Target, a cupredoxin domain-containing protein from Rhodospirillales: MNGMTKHLTLAVMALILAASSAFADEIGVYNLTMSKEKFLPERIEIPAETKVSIMIDNQGDATEKLNFLVNHERVLPGGKATRLFIGPLEPGEYKFVGIYHPERSFIIIAK

Starting design, a 69-residue minibinder: MKKERENYFYDLPEEVMKLDEKEILEILEQAREKARRKGDGKPRTFTAKVGDNEYEVPIRIEKREEEDD

The predicted pose of the binder on its target:
């Protein structure tokens, strides 16, 4: 049984690596929390020209809205996590500001 | 022109955000491809299919016009 078991183990490891490579095409997830005072972290680096997901956990009870880009708001319900899907983005900094609490903001750095 | 110079933003309904990551990715790609073909920068809603289900996906394209520095 030893010879067959050894080869099977190697094949399984190779198969796992191949499967991991397939999952490398999934959207990266970047996490934020929002408290009453601020977003944490306030700056997130993401790869430019790549689709990403930003998960924002609104830890308070009050709803917030993000001032996304011109005429585009995203609602952050209180007590819930909200996913933002963005990208590809050109290299640069993109600031997102709370509408109800403009002192809360975060910056996405695409580079 | 291989690089995408447009910024893509997706306003996914909560029913879509509950799907598996692979399903979400498929929806995003369908919506982005359709939005790119329109190419007018206006907010649009496109239908995307995963399995037997169809989802409407609002998508916006924003151009970066601050290259003049």
């Amino acid at each position: 049984m030893n010879g067959m078991t050894k080869h099977l183990t190697l094949a399984v490891m190779a198969l796992i690596l191949a499967a991991s490579s397939a999952f490398a095409d999934e959207i990266g997830v970047y996490n934020l929390t929002m408290s009453k005072e601020k977003f944490l972290p306030e700056r997130i680096e993401i790869p430019a020209e790549t689709k990403v997901s930003i998960m924002i956990d609104n830890q308070g009870d009050a709803t917030e809205k993000l001032n996304f880009l011109v005429n585009h708001e995203r609602v952050l319900p209180g007590g819930k996590a909200t996913r933002l899907f963005i990208g590809p983005l050109e290299p640069g900094e993109y600031k997102f500001v709370g509408i109800y609490h403009p002192e809360r903001s975060f910056i996405i750095i695409a580079k | 022109m291989k690089k995408e110079r447009e910024n893509y933003f997706y306003d996914l309904p909560e029913e879509v955000m509950k799907l598996d990551e692979k399903e979400i990715l498929e929806i995003l790609e369908q919506a982005r491809e359709k939005a790119r073909r329109k190419g007018d920068g206006k907010p649009r809603t496109f239908t995307a299919k995963v399995g037997d289900n169809e989802y409407e996906v609002p998508i916006r394209i924003e151009k970066r016009e601050e290259e003049d520095d």

The site centred on the target strand running from Thr82 to Pro88. In the starting design, the binder's first strand paired with it through backbone hydrogen bonds, Tyr8 to target Gly87 and Tyr10 to target Phe85. The binder's second helix lay by target Ile27, Lys51 and Arg83, and its third strand by target Leu69 and His72. All structures and binding effects described here were inferred by computation, not observed.

## Round 1: Tyr8Glu

If the binder took on Tyr8Glu, its engagement with the target was predicted to be impaired. Binder Tyr8 had paired with the backbone of target Gly87 and packed against Gly87 and Pro88, whereas the variant could not be placed reliably. Glutamate retains the backbone groups needed for pairing, so a small, charged side chain was presumably a poor replacement for the ring.

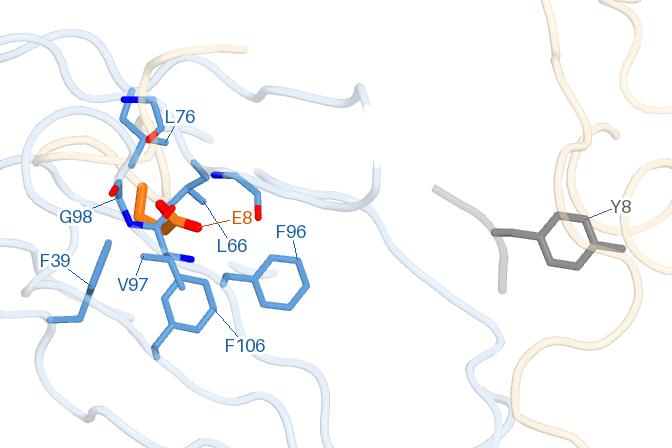
Tyr8Glu laid onto the parent pose near target Leu66, Asn67 and Phe96, with the old side chain gray, the new one orange and target residues blue. Here and below, any dashes link polar atoms that lie close in one sampled model; the text follows the consensus of the predictions, so the two can differ.

## Round 2: Tyr8Met + Glu29Gln

The model suggested that Tyr8Met + Glu29Gln hindered recognition of the target. No dependable binding geometry emerged. The pair removed both the ring beside target Pro88 and the charge with which binder Glu29, in the second helix, had formed a salt bridge to target Lys51. Either could have mattered.

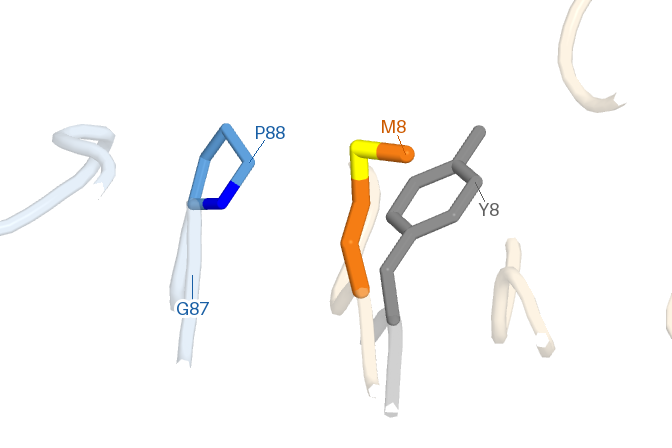
Tyr8Met with target Gly87 and Pro88.

## Round 3: Tyr10Glu + Arg64Leu

The predicted effect of Tyr10Glu + Arg64Leu was to reduce binding. Binder Tyr10 had packed on target Phe85 and Ile86 and hydrogen-bonded to the Gly87 backbone, while Arg64, in a binder loop, had packed against and hydrogen-bonded to target Tyr94. The variant's position was uncertain. A carboxylate probably suited the nonpolar strand surface poorly, but the substitutions were not separated.

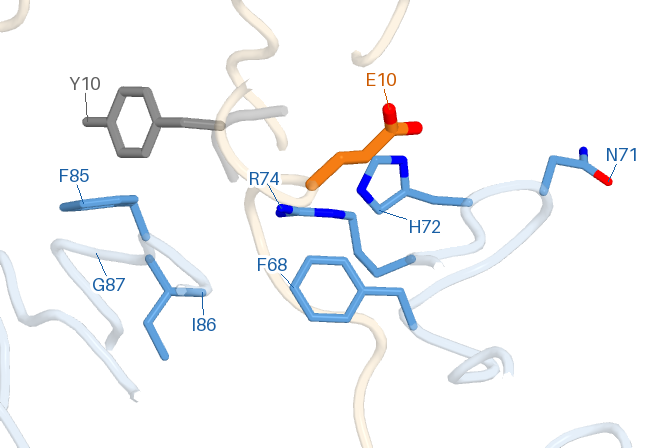
Tyr10Glu laid onto the parent pose, with target Phe85, Ile86 and Gly87.

## Round 4: Arg60Met + Ile61Arg

For the Arg60Met + Ile61Arg variant, the computed strength of binding grew. In the binder's third strand, Arg60 had touched and hydrogen-bonded to target His72; Met60 instead packed on target Leu69, plausibly a good partner for a flexible, nonpolar chain. Position 61 made no lasting contact in either form. Binder Asp11 picked up a hydrogen bond to His72, and binder Arg5 and Glu6 gained backbone hydrogen bonds to target Glu90. Both substitutions entered the parent sequence, meaning the best design so far.

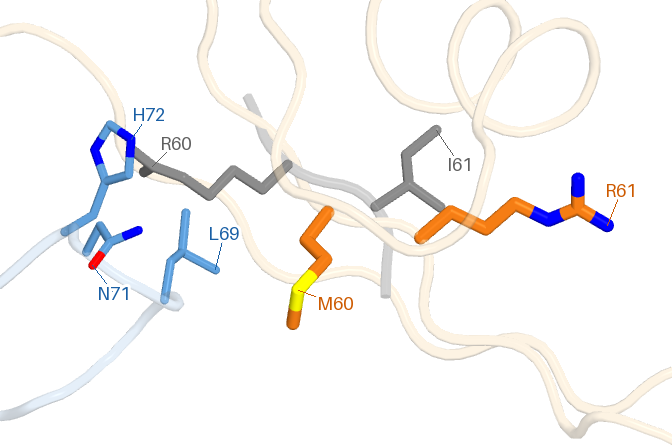
Arg60Met + Ile61Arg with target Leu69, Asn71 and His72.

## Round 5: Glu6Tyr + Glu21Asp

With Glu6Tyr + Glu21Asp, engagement with the target was expected to be enhanced. Binder position 6 gave up its hydrogen bond to target Glu90 and only grazed Pro88. Binder Asp21 kept the salt bridge to target Arg83, packed on Glu26 and Ile27, and added a hydrogen bond to the Ile27 backbone. The shorter acid may have seated the second helix more closely, although its contribution was not isolated. Both substitutions were retained.

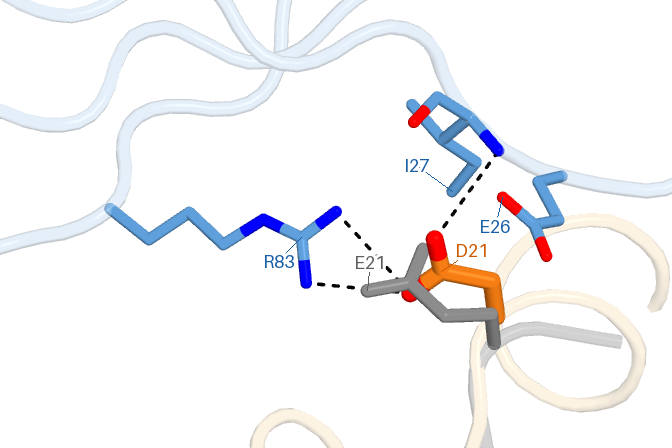
Glu21Asp with target Glu26, Ile27 and Arg83, the earlier binder laid onto the new pose.

## Round 6: Asn7Lys + Tyr8Gln

The model indicated that Asn7Lys + Tyr8Gln severely hindered recognition. Binder Asn7 had packed on target Leu89 and Tyr94 and hydrogen-bonded to Tyr94 and the Glu90 backbone, while binder Tyr8 lay against Pro88. The variant found no convincing placement. Lysine cannot reproduce the compact donor and acceptor pattern of an amide, but losing the neighbouring ring may also have contributed.

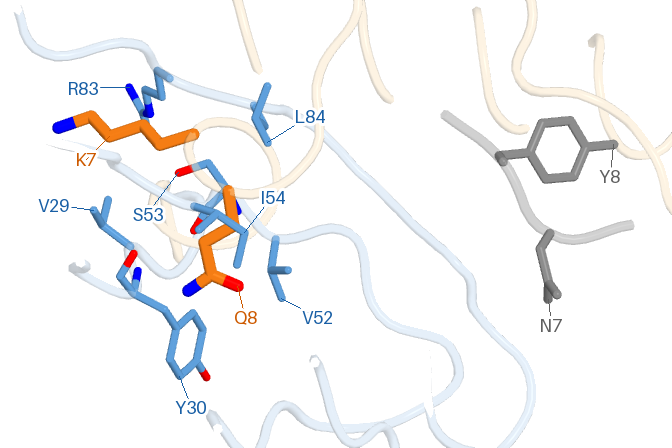
Asn7Lys + Tyr8Gln laid onto the parent pose, near target Val52, Ile54 and Leu84.

## Round 7: Tyr8Phe + Leu12Ala

Tyr8Phe + Leu12Ala was predicted to reduce binding sharply. Binder position 8 kept its ring but lost the hydroxyl, and alanine shortened the loop side chain that had packed on target Phe85. The complex could not be modelled with confidence. An aromatic ring at position 8 was thus insufficient, at least when Leu12 was also truncated.

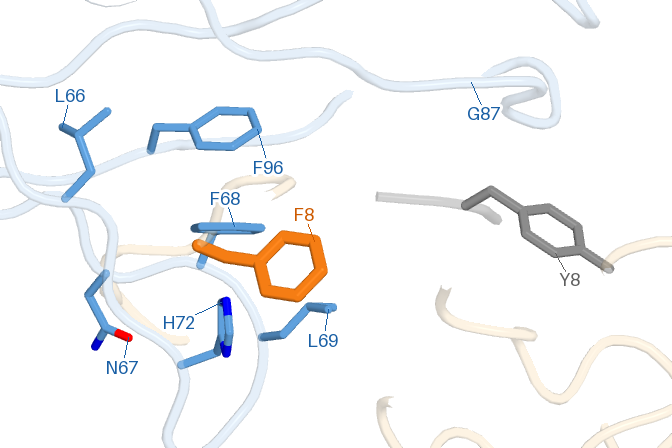
Tyr8Phe laid onto the parent pose, near target Phe68, Leu69 and Gly87.

## Round 8: Asp21Glu + Leu28Phe

For the Asp21Glu + Leu28Phe variant, predicted binding strength shrank greatly. Binder Asp21 had engaged target Glu26, Ile27 and Arg83, and binder Leu28 had rested on target Lys51; no reliable arrangement replaced these contacts. Glutamate at position 21 had been accommodated in earlier designs, which cast suspicion on the rigid, bulky phenylalanine without establishing it as the cause.

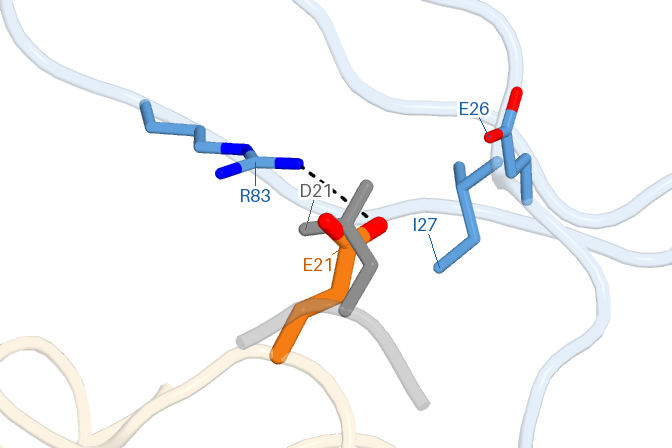
Asp21Glu with target Glu26, Ile27 and Arg83.

## Round 9: Leu25Asp + Leu28Met

If the binder took on Leu25Asp + Leu28Met, its modelled engagement was enhanced. Binder Leu25 had packed on target Ile27 and Lys51, and the new aspartate formed a salt bridge with that lysine. Binder Met28 kept the Lys51 contact and also reached target Phe85, perhaps because an unbranched chain could bend between them. The unfavourable approach of binder Arg32 to Lys51 disappeared, as did packing between binder Tyr8 and target Pro88. The pair was carried forward.

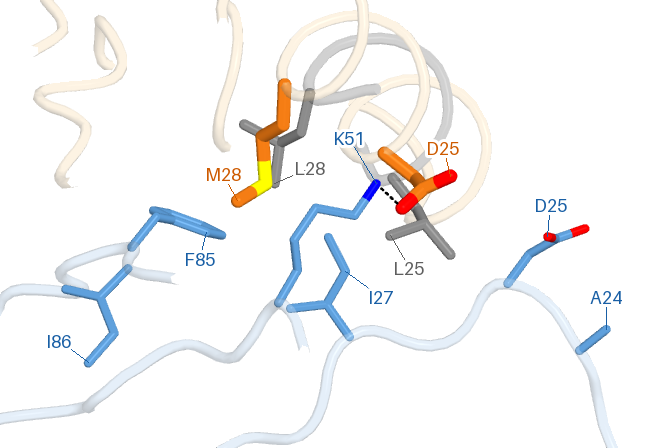
Leu25Asp + Leu28Met with target Ile27, Lys51 and Phe85.

## Round 10: Phe9Tyr + Leu12Lys

According to the model, Phe9Tyr + Leu12Lys strongly hindered recognition. Binder Phe9 had sat among target Leu69, Ile86, Leu89 and Tyr94, with binder Leu12 on Phe85. The variant's binding mode was unresolved. Both substitutions brought polar groups to largely hydrophobic contacts, and either might have paid a penalty for shedding water.

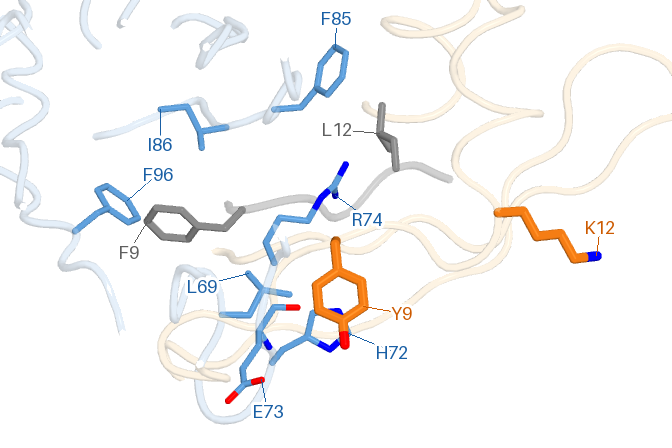
Phe9Tyr + Leu12Lys laid onto the parent pose, with target Leu69, Arg74, Phe85 and Ile86.

## Round 11: Tyr10Phe + Arg44His

The computed effect of Tyr10Phe + Arg44His was a large reduction in binding. Binder Phe10 preserved backbone pairing and packing with target Phe85, but lost the Ile86 contact and the hydrogen bond to the Gly87 backbone. Position 44, in the binder's second strand, had no persistent target contact before or after. Binder Arg64 also lost a salt bridge to target Glu49.

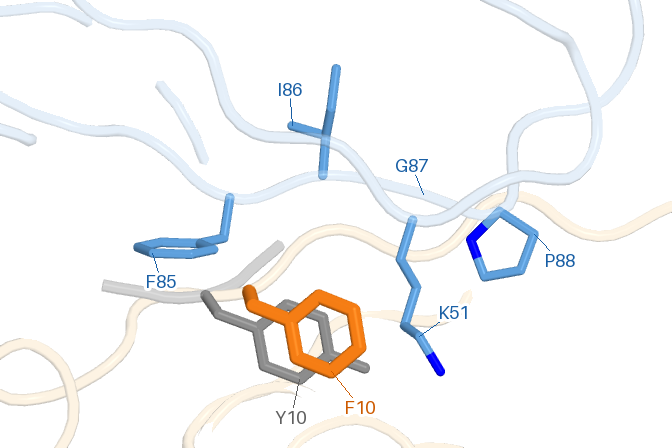
Tyr10Phe with target Phe85, Ile86 and Gly87.

## Round 12: Tyr10Phe

For Tyr10Phe alone, the predicted strength of binding fell steeply. The same contacts with target Ile86 and Gly87 were lost, while those with Phe85 remained. Since the residues differ only by a hydroxyl, that group probably anchored the ring by bonding to the target backbone, which hydrophobic packing alone could not replace.

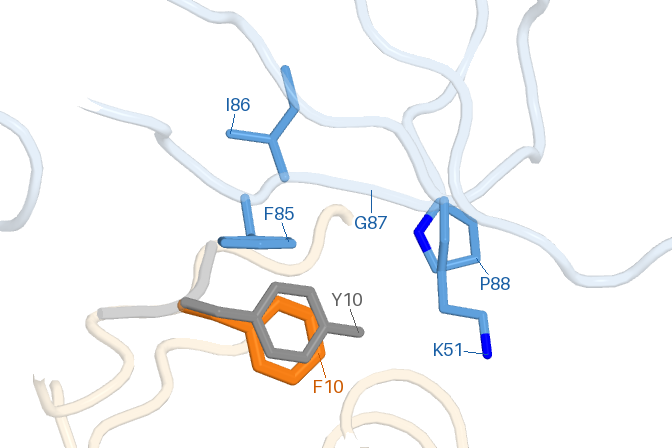
Tyr10Phe with target Lys51 and Phe85 to Pro88.

## Round 13: Arg44His

With Arg44His alone, engagement was expected to be impaired, though less than with Tyr10Phe. Neither side chain held a stable contact with the target. Binder Arg64 exchanged its salt bridge to target Glu49 for a hydrogen bond to the Pro91 backbone, but the contacts offered no direct explanation for the decline.

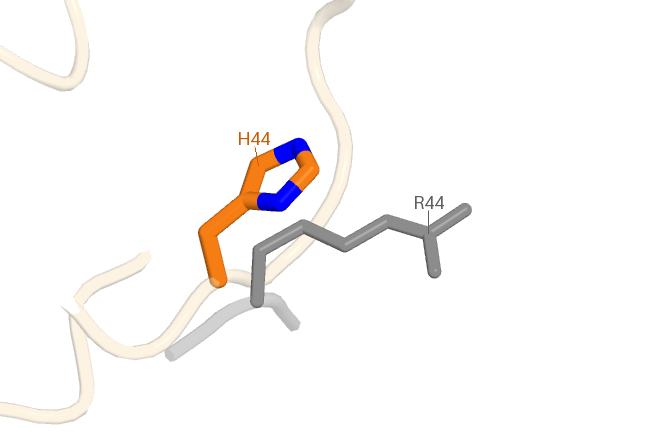
Arg44His, with no target residue near enough to be drawn.

## Round 14: Tyr10Phe + Glu62Met

The model suggested that Tyr10Phe + Glu62Met greatly hindered recognition. Binder Phe10 again lacked the contacts with target Ile86 and Gly87. In the binder's third strand, Glu62 had only brushed target Tyr94, and Met62 had no regular partner. Tyr10Phe had been similarly costly by itself, so little could be concluded about the methionine.

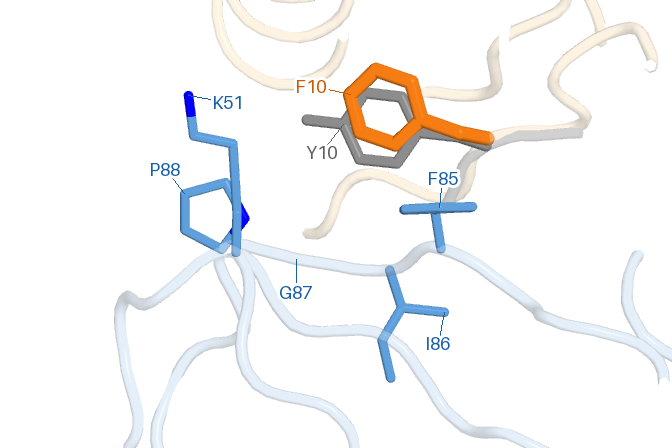
Tyr10Phe beside target Phe85, Ile86, Gly87 and Pro88.

## Round 15: Glu29Lys

Glu29Lys was calculated to reduce binding substantially. Binder Glu29 had packed against target Lys51 and formed a salt bridge with it, whereas Lys29 kept no contact. Binder Arg32 also came close to Lys51 again. The reversal probably turned attraction into repulsion, consistent with the decline in round 2, where this acid had been neutralised alongside another substitution.

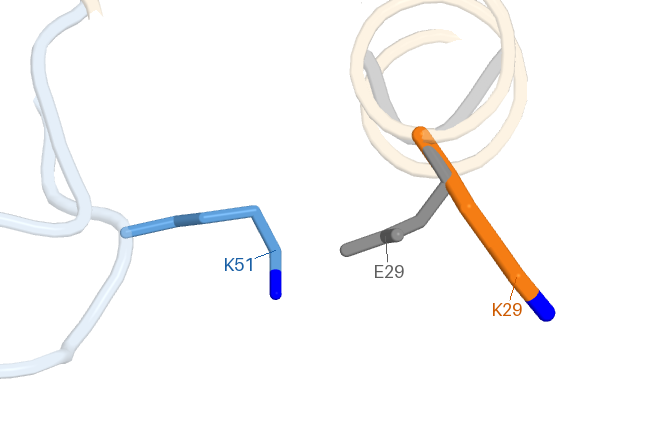
Glu29Lys with target Lys51.

## Round 16: Glu62Met

For Glu62Met alone, the modelled strength of binding grew. The marginal contact with target Tyr94 vanished without a replacement. Binder Asp11 shifted its packing from target His72 to Phe68 and Leu69, while binder Phe9 lost Leu69 and binder Asp21 lost its hydrogen bond to Ile27. These changes did not clearly account for the gain, which had apparently been masked by Tyr10Phe in round 14. Met62 joined the parent sequence.

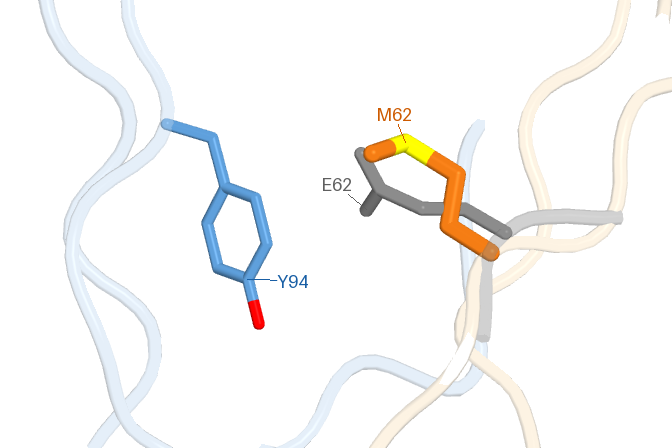
Glu62Met with target Tyr94.

## Round 17: Tyr10Phe + Met17Gln

If the binder took on Tyr10Phe + Met17Gln, its engagement was predicted to be severely impaired. Binder Phe10 once more lost target Ile86 and the bond to Gly87. In the binder's first helix, Met17 had spanned target Arg83 and Phe85, but Gln17 touched only Phe85. The missing hydroxyl could have explained a decline this large, leaving the role of the glutamine uncertain.

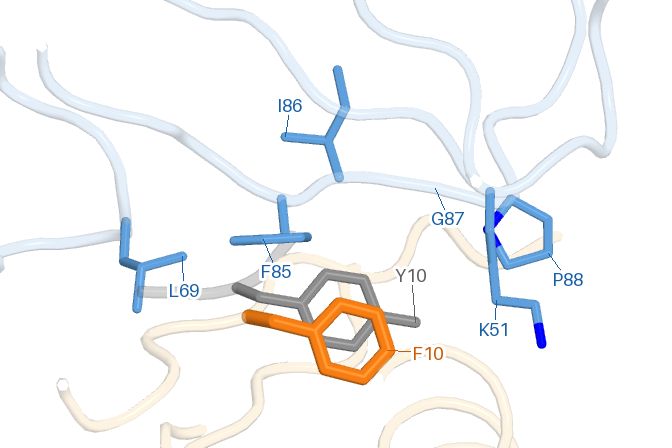
Tyr10Phe with target Leu69, Phe85, Ile86 and Gly87.

## Round 18: Met17Gln + Arg32Met

The model indicated that Met17Gln + Arg32Met hindered recognition. Binder Gln17 again retained target Phe85 but not Arg83, while binder Met32 packed on target Pro88 as arginine had. Binder Asp11 lost its packing on target Phe68 and Leu69. A polar amide may have covered the strand less well than methionine, although neither substitution was tested alone.

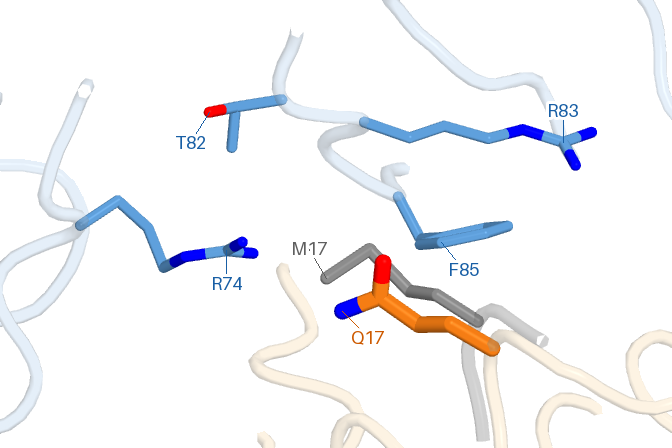
Met17Gln with target Arg74, Arg83 and Phe85.

## Final design and target preferences

The best design, from round 16, was: MKKERYNYFYDLPEEVMKLDDKEIDEIMEQAREKARRKGDGKPRTFTAKVGDNEYEVPIMRMKREEEDD

It carried Glu6Tyr + Glu21Asp + Leu25Asp + Leu28Met + Arg60Met + Ile61Arg + Glu62Met. Its interface was modelled with confidence, and its predicted binding was far better than that of the starting design.

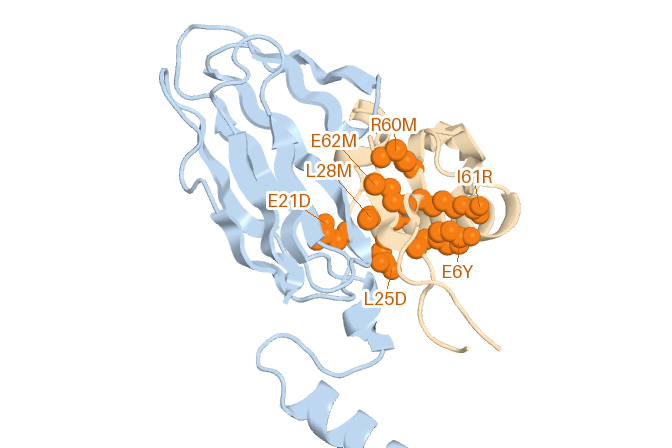
The final complex, with the target pale blue, the binder pale orange and side chains that differ from the start as orange spheres.

The predictions favoured an intact binder strand from Asn7 to Tyr10, paired with the target between Phe85 and Pro88. The clearest requirement was tyrosine at position 10, for both its ring and its hydroxyl. Every variant replacing Tyr8 fared worse, and evidence from paired substitutions supported a small amide at position 7 and a nonpolar ring at position 9.

Around target Phe85, the preferred design placed hydrophobic side chains at binder positions 12, 17, 24 and 28, with another, Met60, against target Leu69 and Val70. Binder acids met the target's basic residues: Asp25 and Glu29 at Lys51, and Asp11 and Glu14 at Arg74. Met62 and Arg44 were favoured for reasons the contacts did not reveal.

The predictions argued most directly against removing the Tyr10 hydroxyl, placing an acid at position 8 or putting a positive charge at position 29. More tentatively, they disfavoured polar groups at positions 9, 12 and 17, truncation of Leu12 and a bulky ring at position 28.